The binder, an antibody Fv, covers a mixed surface on ribosomal protein L19 from Spiralia (possibly just one domain of it). Its heavy chain meets charged helices and nearby loops, while its light chain lies over a more hydrophobic patch of strands and loops.

Target: MSTLRLQKRLASKVLKCGKNKIWLDPNETNEIANANSRQNIRKLVKDGLIIRKPVKVPSRARVRKNAEARRKGRHMGHGKRKGS

Starting design: VH: DVQLQESGPSLVKPSQTLSLTCSVTGDSVAEGSWSWIRKFPGNRLEYMGYVSISGSTYYNPSLKSRISITRDTSKNQYYLDLNSVTTEDTATYYCANYNGIYWGQGTLVTVSA VL: DIVLTQSPATLSVTPGNSVSLSCRASQSVEFLLHWYQQKSHESPRLLIKYMNQRHSGIPSRFSGSGSGTDFTLSINSVETEDFGMYFCQQLYSANSTFGGGTKLEIK

Modelled complex:
Amino acid sequence: MSTLRLQKRLASKVLKCGKNKIWLDPNETNEIANANSRQNIRKLVKDGLIIRKPVKVPSRARVRKNAEARRKGRHMGHGKRKGS
Amino acid sequence: DVQLQESGPSLVKPSQTLSLTCSVTGDSVAEGSWSWIRKFPGNRLEYMGYVSISGSTYYNPSLKSRISITRDTSKNQYYLDLNSVTTEDTATYYCANYNGIYWGQGTLVTVSA
Amino acid sequence: DIVLTQSPATLSVTPGNSVSLSCRASQSVEFLLHWYQQKSHESPRLLIKYMNQRHSGIPSRFSGSGSGTDFTLSINSVETEDFGMYFCQQLYSANSTFGGGTKLEIK
């Protein structure tokens, strides 16, 4: 079973973004797995099977969620000190 | 520029097969994924299925035993066959590319005796 | 199936005013939601793709927002040409689905 690591790496280069910004259509895993060149990846991007995830100003709900998480320390990780 | 055009009969009798053609210009059928969608009276849209770049197909489960989507890359066309139609299949049928950027004009197909 | 519920079913507005149309999904579709306009006797016209990306040639008065299960199409300063039906579509599942539509009509 392919993990699509190659395809995500190629898509990252084609779309010029980090791998965490790449969306691979989970319903088309076999189709994506057959793409092993940048040209094949470009066809899948054109067709919408591989997408650069949108990055926009967060919604009010997301802003509240992130603020709550920071208040609780889940996103920023505090309380871990260096030293012995 | 990419254009899609549906063609086929406008009247089909119950129990027959509805067969439609989508002719594509400005893009290669072999290098994309292509869909059929229909709109019933009353403005309800139903996604019927698609054929992928590799020729693999996906069909809406509500239609899966009756539907076939095929293509002929040498003619730059793809097709809808819907078997055993009833009056409930009366709708405007659209071809469209997978991500919904390009749509045909639509063709009304009436199923009646 | 992923059910898309659009509200309101009908929205009456005076040209020049702004409106928001809602599409709610029965489960998360992440950002894979498109908005279409369809006028009488025409095919659907893609307005917003992937949640918030305006398609080429679409006027800037149209915008999309939301995520996951709650999505909004906003029309700033409605023009007479904007009246018609609006549909959302999710492409997260191979079994893609459409909302029931919102009719935008002159008040």

Residues are numbered sequentially along each chain. All structures and effects come from computed models and their interface scores, not from experiments.

## Design 1: heavy position 99

Heavy Asn99, in CDR-H3, hydrogen-bonds to the backbone of target Lys46. Changing it to Tyr has a strongly negative predicted effect. No reliable pose emerges, perhaps because the ring cannot fit so close to the target backbone.

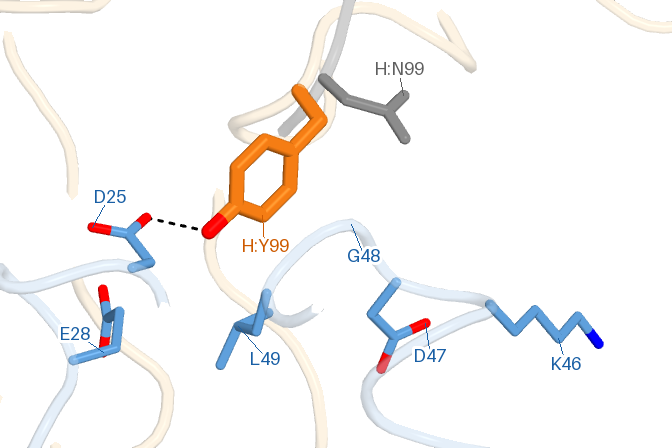
Heavy Asn99 to Tyr near target Lys46, Asp47 and Gly48, with the old side chain gray, the new one orange and the target blue. Dashes in these pictures mark polar contacts in a single prediction; the text goes by what most predictions agree on, which may be fewer bonds.

## Design 2: heavy 54 and light 50

Heavy Ser54, which hydrogen-bonds to target Glu31 through backbone and side chain, becomes Asn. Light Tyr50, resting on target Ile51, becomes Trp. The pair is inferior by the score. Trp adds contact with target Gly48, but Asn merely packs against target Glu31, and the lost hydrogen bonds may be the cost.

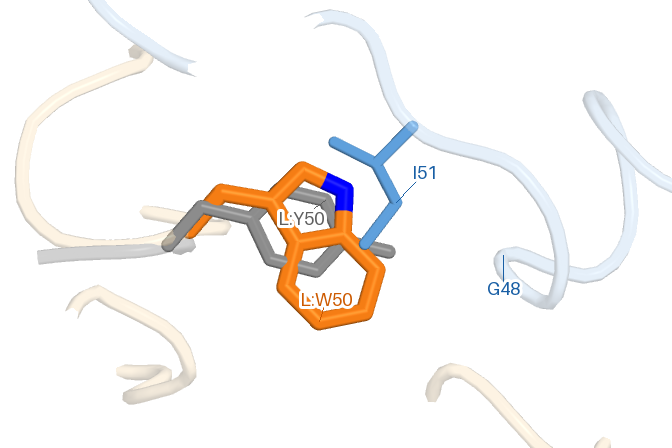
Light Tyr50 to Trp, with target Gly48 and Ile51.

## Design 3: heavy position 52

Heavy Ser52 in CDR-H2, which only grazes target Glu31, changes to Arg. The predicted effect is positive, making this the best design so far. Arg lies against target Glu28 and Glu31 and forms a salt bridge with Glu28. A long, positive side chain probably suits this acidic pair, although heavy Tyr50 and Tyr98 each lose a contact.

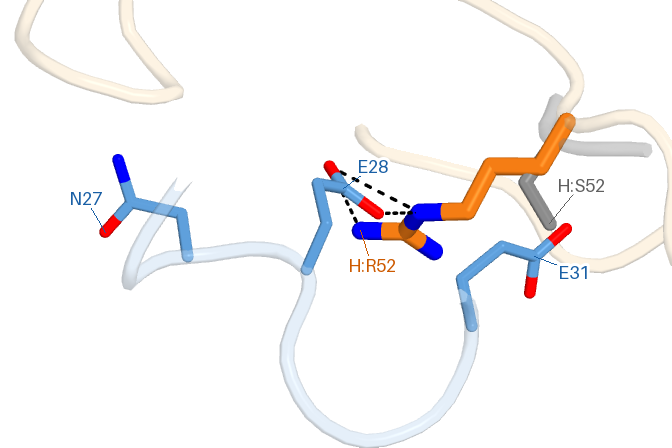
Heavy Ser52 to Arg, with target Asn27, Glu28 and Glu31.

## Design 4: heavy position 53

Heavy Ile53, whose backbone now hydrogen-bonds to target Glu31, becomes Trp. By the score, this is inferior. Trp reaches target Leu44, but heavy positions 53 and 54 both lose their backbone bonds to target Glu31, suggesting that the ring displaces the loop.

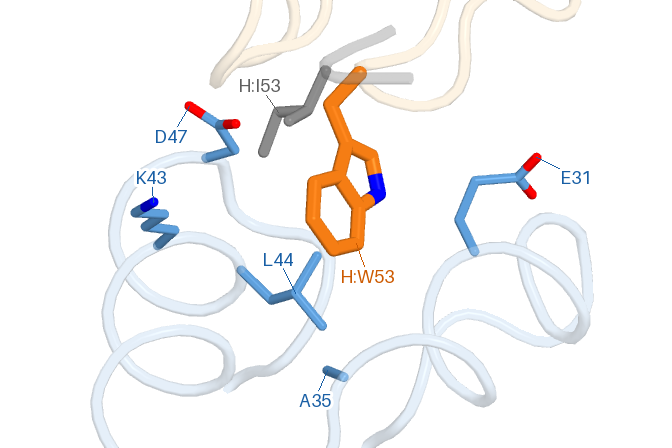
Heavy Ile53 to Trp, with target Glu31, Lys43 and Leu44.

## Design 5: light 32 and 92

Light Leu32, packed on target Trp23, becomes Val, and light Tyr92, whose backbone bonds to target Asn27, becomes Phe. The result is superior by the score, and both changes are kept. Those contacts persist, and light Tyr50 gains a hydrogen bond to the backbone of target Gly48. The light chain may settle more snugly, though neither change can be credited alone.

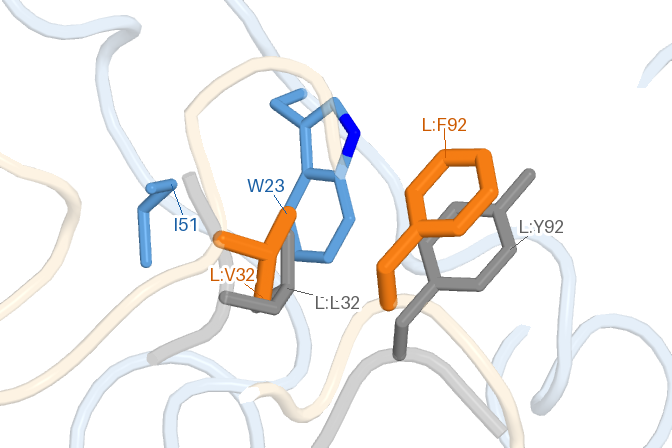
Light Leu32 to Val and Tyr92 to Phe, with target Trp23 and Ile51.

## Design 6: heavy 32 and 33

In CDR-H1, heavy Gly32 to Arg is paired with heavy Ser33 to Phe. Gly hardly reaches target Asp47, while Ser bonds to it through backbone and side chain. The predicted effect is positive, and both changes join the best design so far.

Arg forms a salt bridge with target Asp47 and packs on target Lys46 despite their like charges. Phe keeps the backbone bond and covers target Glu28, Glu31 and Leu49. Heavy Asn99 also gains a bond to the backbone of target Asp47. Together, the larger residues probably fill underused space.

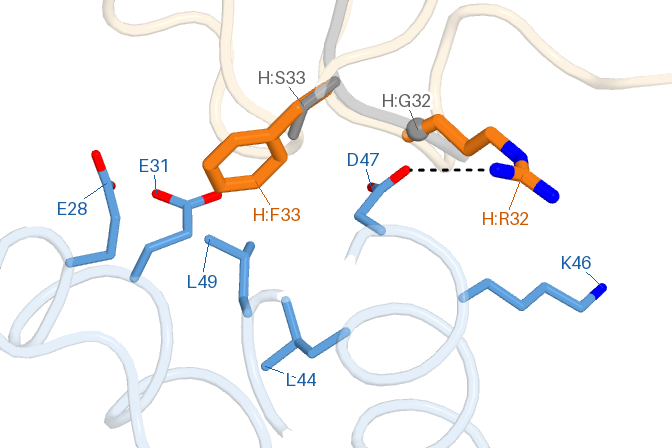
Heavy Gly32 to Arg and Ser33 to Phe, with target Glu28, Glu31, Lys46, Asp47 and Leu49.

## Design 7: heavy 33 and light 31

Heavy Phe33, covering target Glu28, Glu31 and Leu49, becomes Asn. Light Phe31, spanning target Trp23, Ile51, Lys53 and Pro54, becomes Met. This design is far inferior by the score. Asn hydrogen-bonds to target Glu28 but loses the ring's packing, and Met misses target Lys53. One new polar bond apparently cannot replace broad aromatic contact.

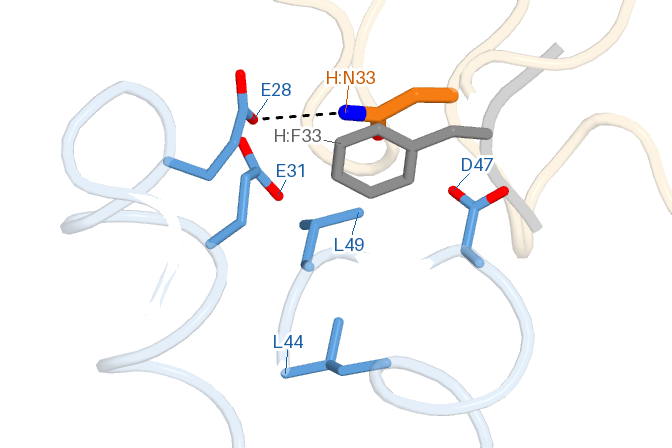
Heavy Phe33 to Asn, with target Glu28, Glu31, Asp47 and Leu49.

## Design 8: heavy 31 and light 93

Heavy Glu31, salt-bridged to target Lys43, changes to Gln, and light Ser93, at the fringe of target Asn27, to Ile. The predicted effect is neutral, and neither is kept. Gln packs on and hydrogen-bonds to target Lys43, plausibly standing in for the charge pair, while Ile stays peripheral.

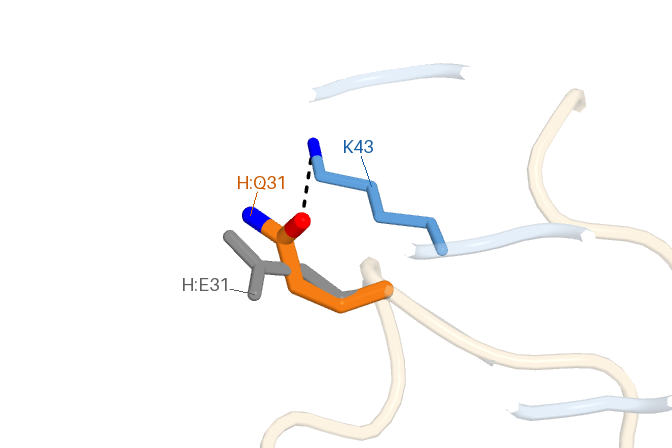
Heavy Glu31 to Gln beside target Lys43, with the old binder laid onto the new pose.

## Design 9: heavy position 99

Heavy Asn99, now bonded to the backbones of target Lys46 and Asp47, becomes Lys. The predicted effect is negative. Lys touches target Asp47 but forms no salt bridge and loses both hydrogen bonds. The short amide seems better matched to this backbone.

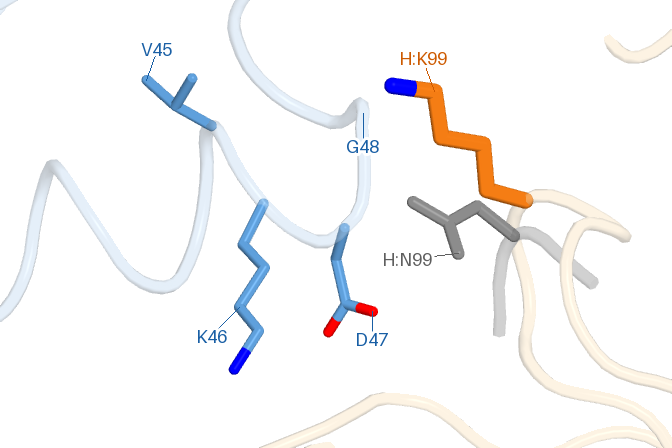
Heavy Asn99 to Lys, with target Lys46, Asp47 and Gly48.

## Design 10: heavy 52 and light 50

Heavy Arg52, the partner of target Glu28, becomes Trp. Light Tyr50, which contacts target Gly48 and Ile51, becomes Pro. The score marks this as far inferior. Trp finds target Glu31 and Leu44, but the salt bridge goes, as do the backbone bonds from heavy Ile53 and Ser54. Pro loses the bond to target Gly48. Damage on both chains probably contributes.

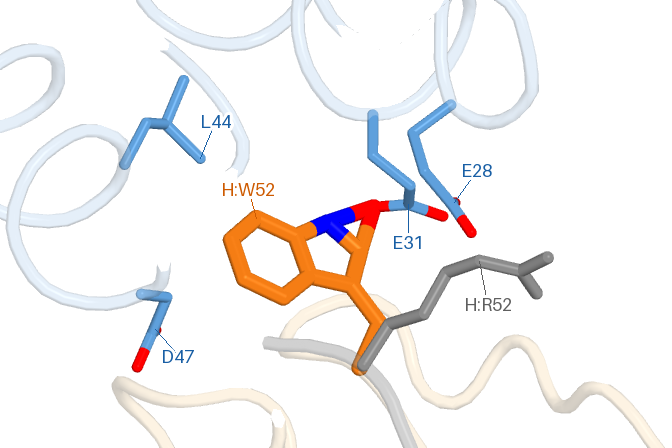
Heavy Arg52 to Trp, with target Glu28, Glu31 and Leu44.

## Design 11: heavy 32 and 99

Heavy Arg32, salt-bridged to target Asp47, becomes Gln, and heavy Asn99, bonded to the target backbone, becomes Lys. The combination is inferior by the score. Both still pack on target Asp47, but without the salt bridge or hydrogen bonds. Lys was unfavorable alone, so Gln need not be responsible.

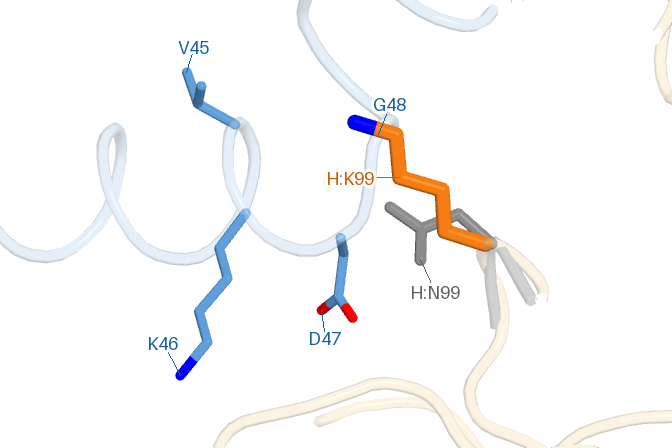
Heavy Asn99 to Lys, shown against target Val45 through Gly48.

## Design 12: heavy 32 and 56

Heavy Arg32, lying on target Lys46 and Asp47, changes to Asn, and heavy Ser56, just brushing target Glu31, to Arg. The score is essentially level, so neither is adopted. Asn touches only target Asp47, and Arg56 finds no lasting partner. The salt bridge from position 32 thus looks dispensable, perhaps because its loss also removes repulsion from target Lys46.

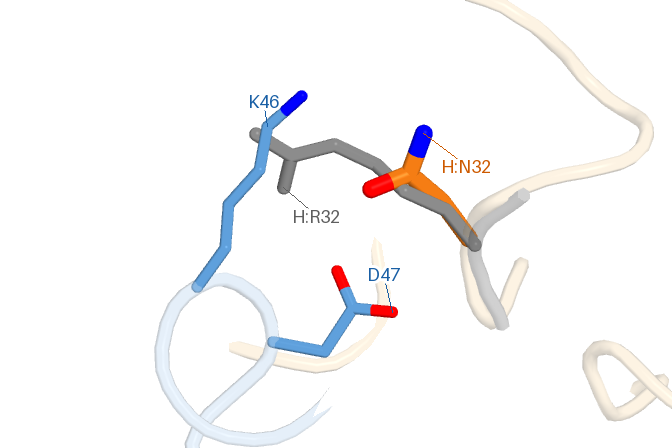
Heavy Arg32 to Asn, with target Lys46 and Asp47.

## Design 13: heavy 33 and light 31

Heavy Phe33, over target Glu28, Glu31 and Leu49, becomes Thr, while light Phe31, on the patch around target Trp23, becomes Ile. The predicted effect is strongly negative. Thr hydrogen-bonds to target Asp47 but loses the packing, Ile reaches only target Pro54, and heavy Arg32 loses its salt bridge. These branched side chains seem unable to cover what the rings did.

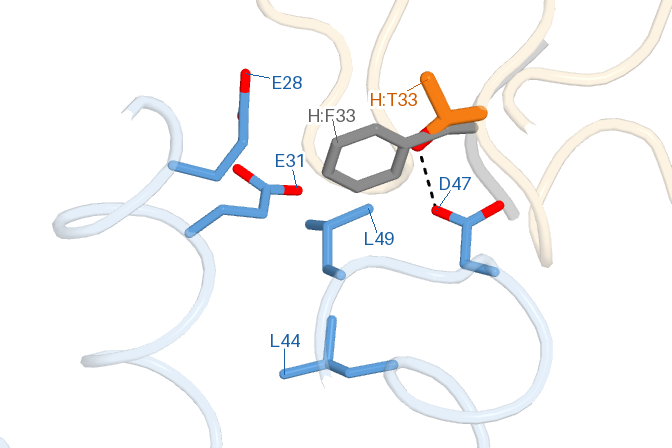
Heavy Phe33 to Thr, with target Glu28, Glu31, Asp47 and Leu49.

## Design 14: heavy position 53

Heavy Ile53, with its backbone bond to target Glu31, changes to Lys. This proves inferior by the score. Lys sits near the like charge of target Lys43, and both backbone bonds to target Glu31 vanish. As with Trp, a longer side chain may unseat the loop, here with repulsion added.

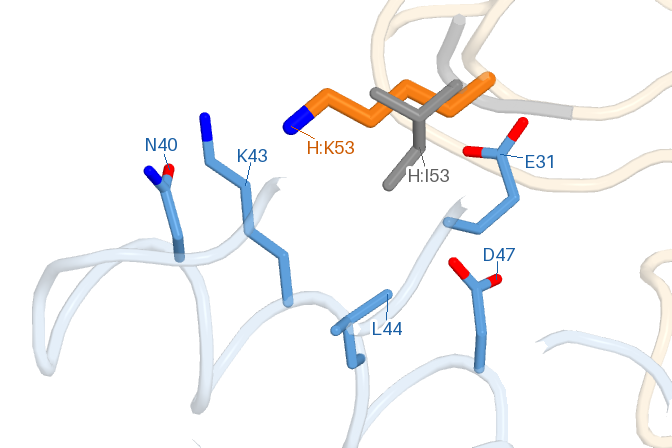
Heavy Ile53 to Lys, with target Glu31, Lys43 and Asp47.

## Design 15: light 31 and 50

Light Phe31, stretching from target Trp23 to Pro54, becomes Leu. Light Tyr50, on target Gly48 and Ile51, becomes Thr. The predicted effect is negative. Leu retains only target Pro54, while Thr touches target Ile51 and Pro54 but loses the hydrogen bond. The smaller pair probably leaves this patch poorly covered.

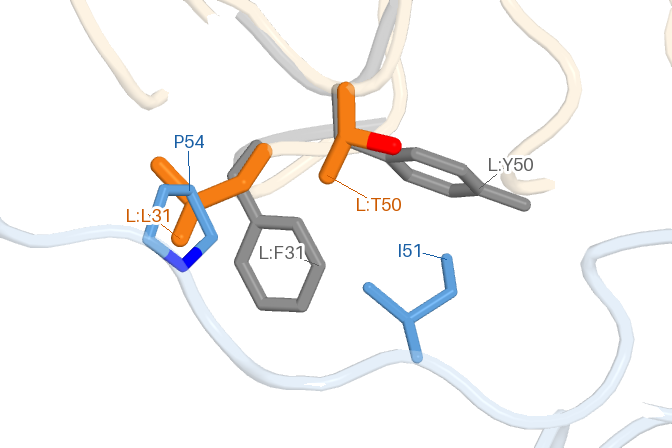
Light Phe31 to Leu and Tyr50 to Thr near target Ile51 and Pro54, with the old binder laid onto the new pose.

## Design 16: light 32 and 91

Light Val32, against target Trp23, becomes Thr, and light Leu91, marginally touching target Asn27, becomes Ile. The score hardly moves, and the best design so far stands. Thr, shaped much like Val, keeps the packing, and Ile remains marginal. Small gains and losses elsewhere may cancel.

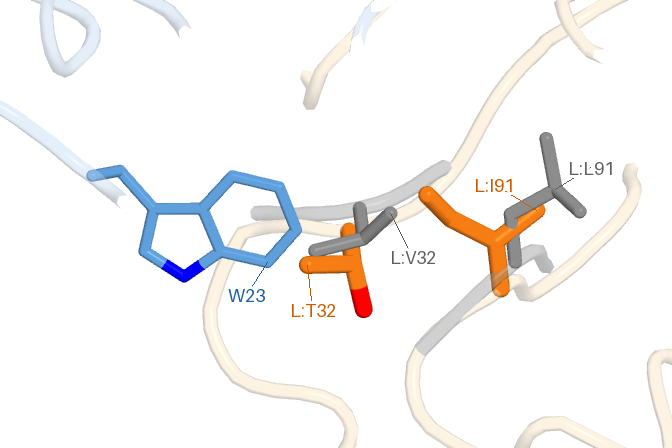
Light Val32 to Thr and Leu91 to Ile, with target Trp23.

## Design 17: light position 52

Light Asn52 in CDR-L2, which skims target Pro54 and Val55, changes to Lys. The predicted effect is negligible, and the change is dropped. Lys packs on both and bonds to the backbone of target Val55. The contacts do not explain why this brings no gain.

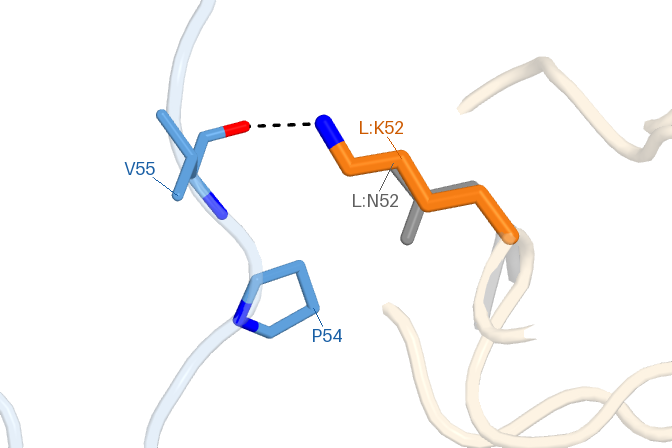
Light Asn52 to Lys, with target Pro54 and Val55.

## What the target wants

Design 6 is the best overall, far superior to the start by the score and with a confidently predicted interface. It carries heavy Arg32, Phe33 and Arg52 and light Val32 and Phe92.

Final design: VH: DVQLQESGPSLVKPSQTLSLTCSVTGDSVAERFWSWIRKFPGNRLEYMGYVRISGSTYYNPSLKSRISITRDTSKNQYYLDLNSVTTEDTATYYCANYNGIYWGQGTLVTVSA VL: DIVLTQSPATLSVTPGNSVSLSCRASQSVEFVLHWYQQKSHESPRLLIKYMNQRHSGIPSRFSGSGSGTDFTLSINSVETEDFGMYFCQQLFSANSTFGGGTKLEIK

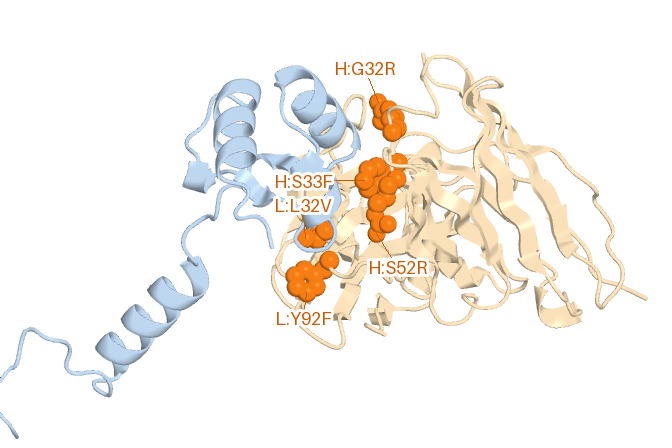
The final complex, with the target pale blue, the binder pale orange and side chains that differ from the start as orange spheres.

On the heavy chain, the predictions favor Arg52 facing target Glu28, Ile53 and Ser54 holding their hydrogen bonds to target Glu31, and the short amide of Asn99 against the backbone of target Lys46 and Asp47. Heavy positions 31 and 32 appear tolerant of neutral amides.

They also favor aromatic cover: heavy Phe33 over target Glu28, Glu31 and Leu49, light Phe31 across target Trp23, Ile51, Lys53 and Pro54, and light Tyr50 at target Gly48 and Ile51. These rings were only changed in paired designs, so their individual shares are uncertain. A small branched residue at light 32 suffices beside target Trp23.

The models argue against stripping out those rings, placing bulky or long positive side chains at heavy 53 or 99, and trading hydrogen bonds for packing alone. Extra contact at the rim brings no predicted benefit by itself.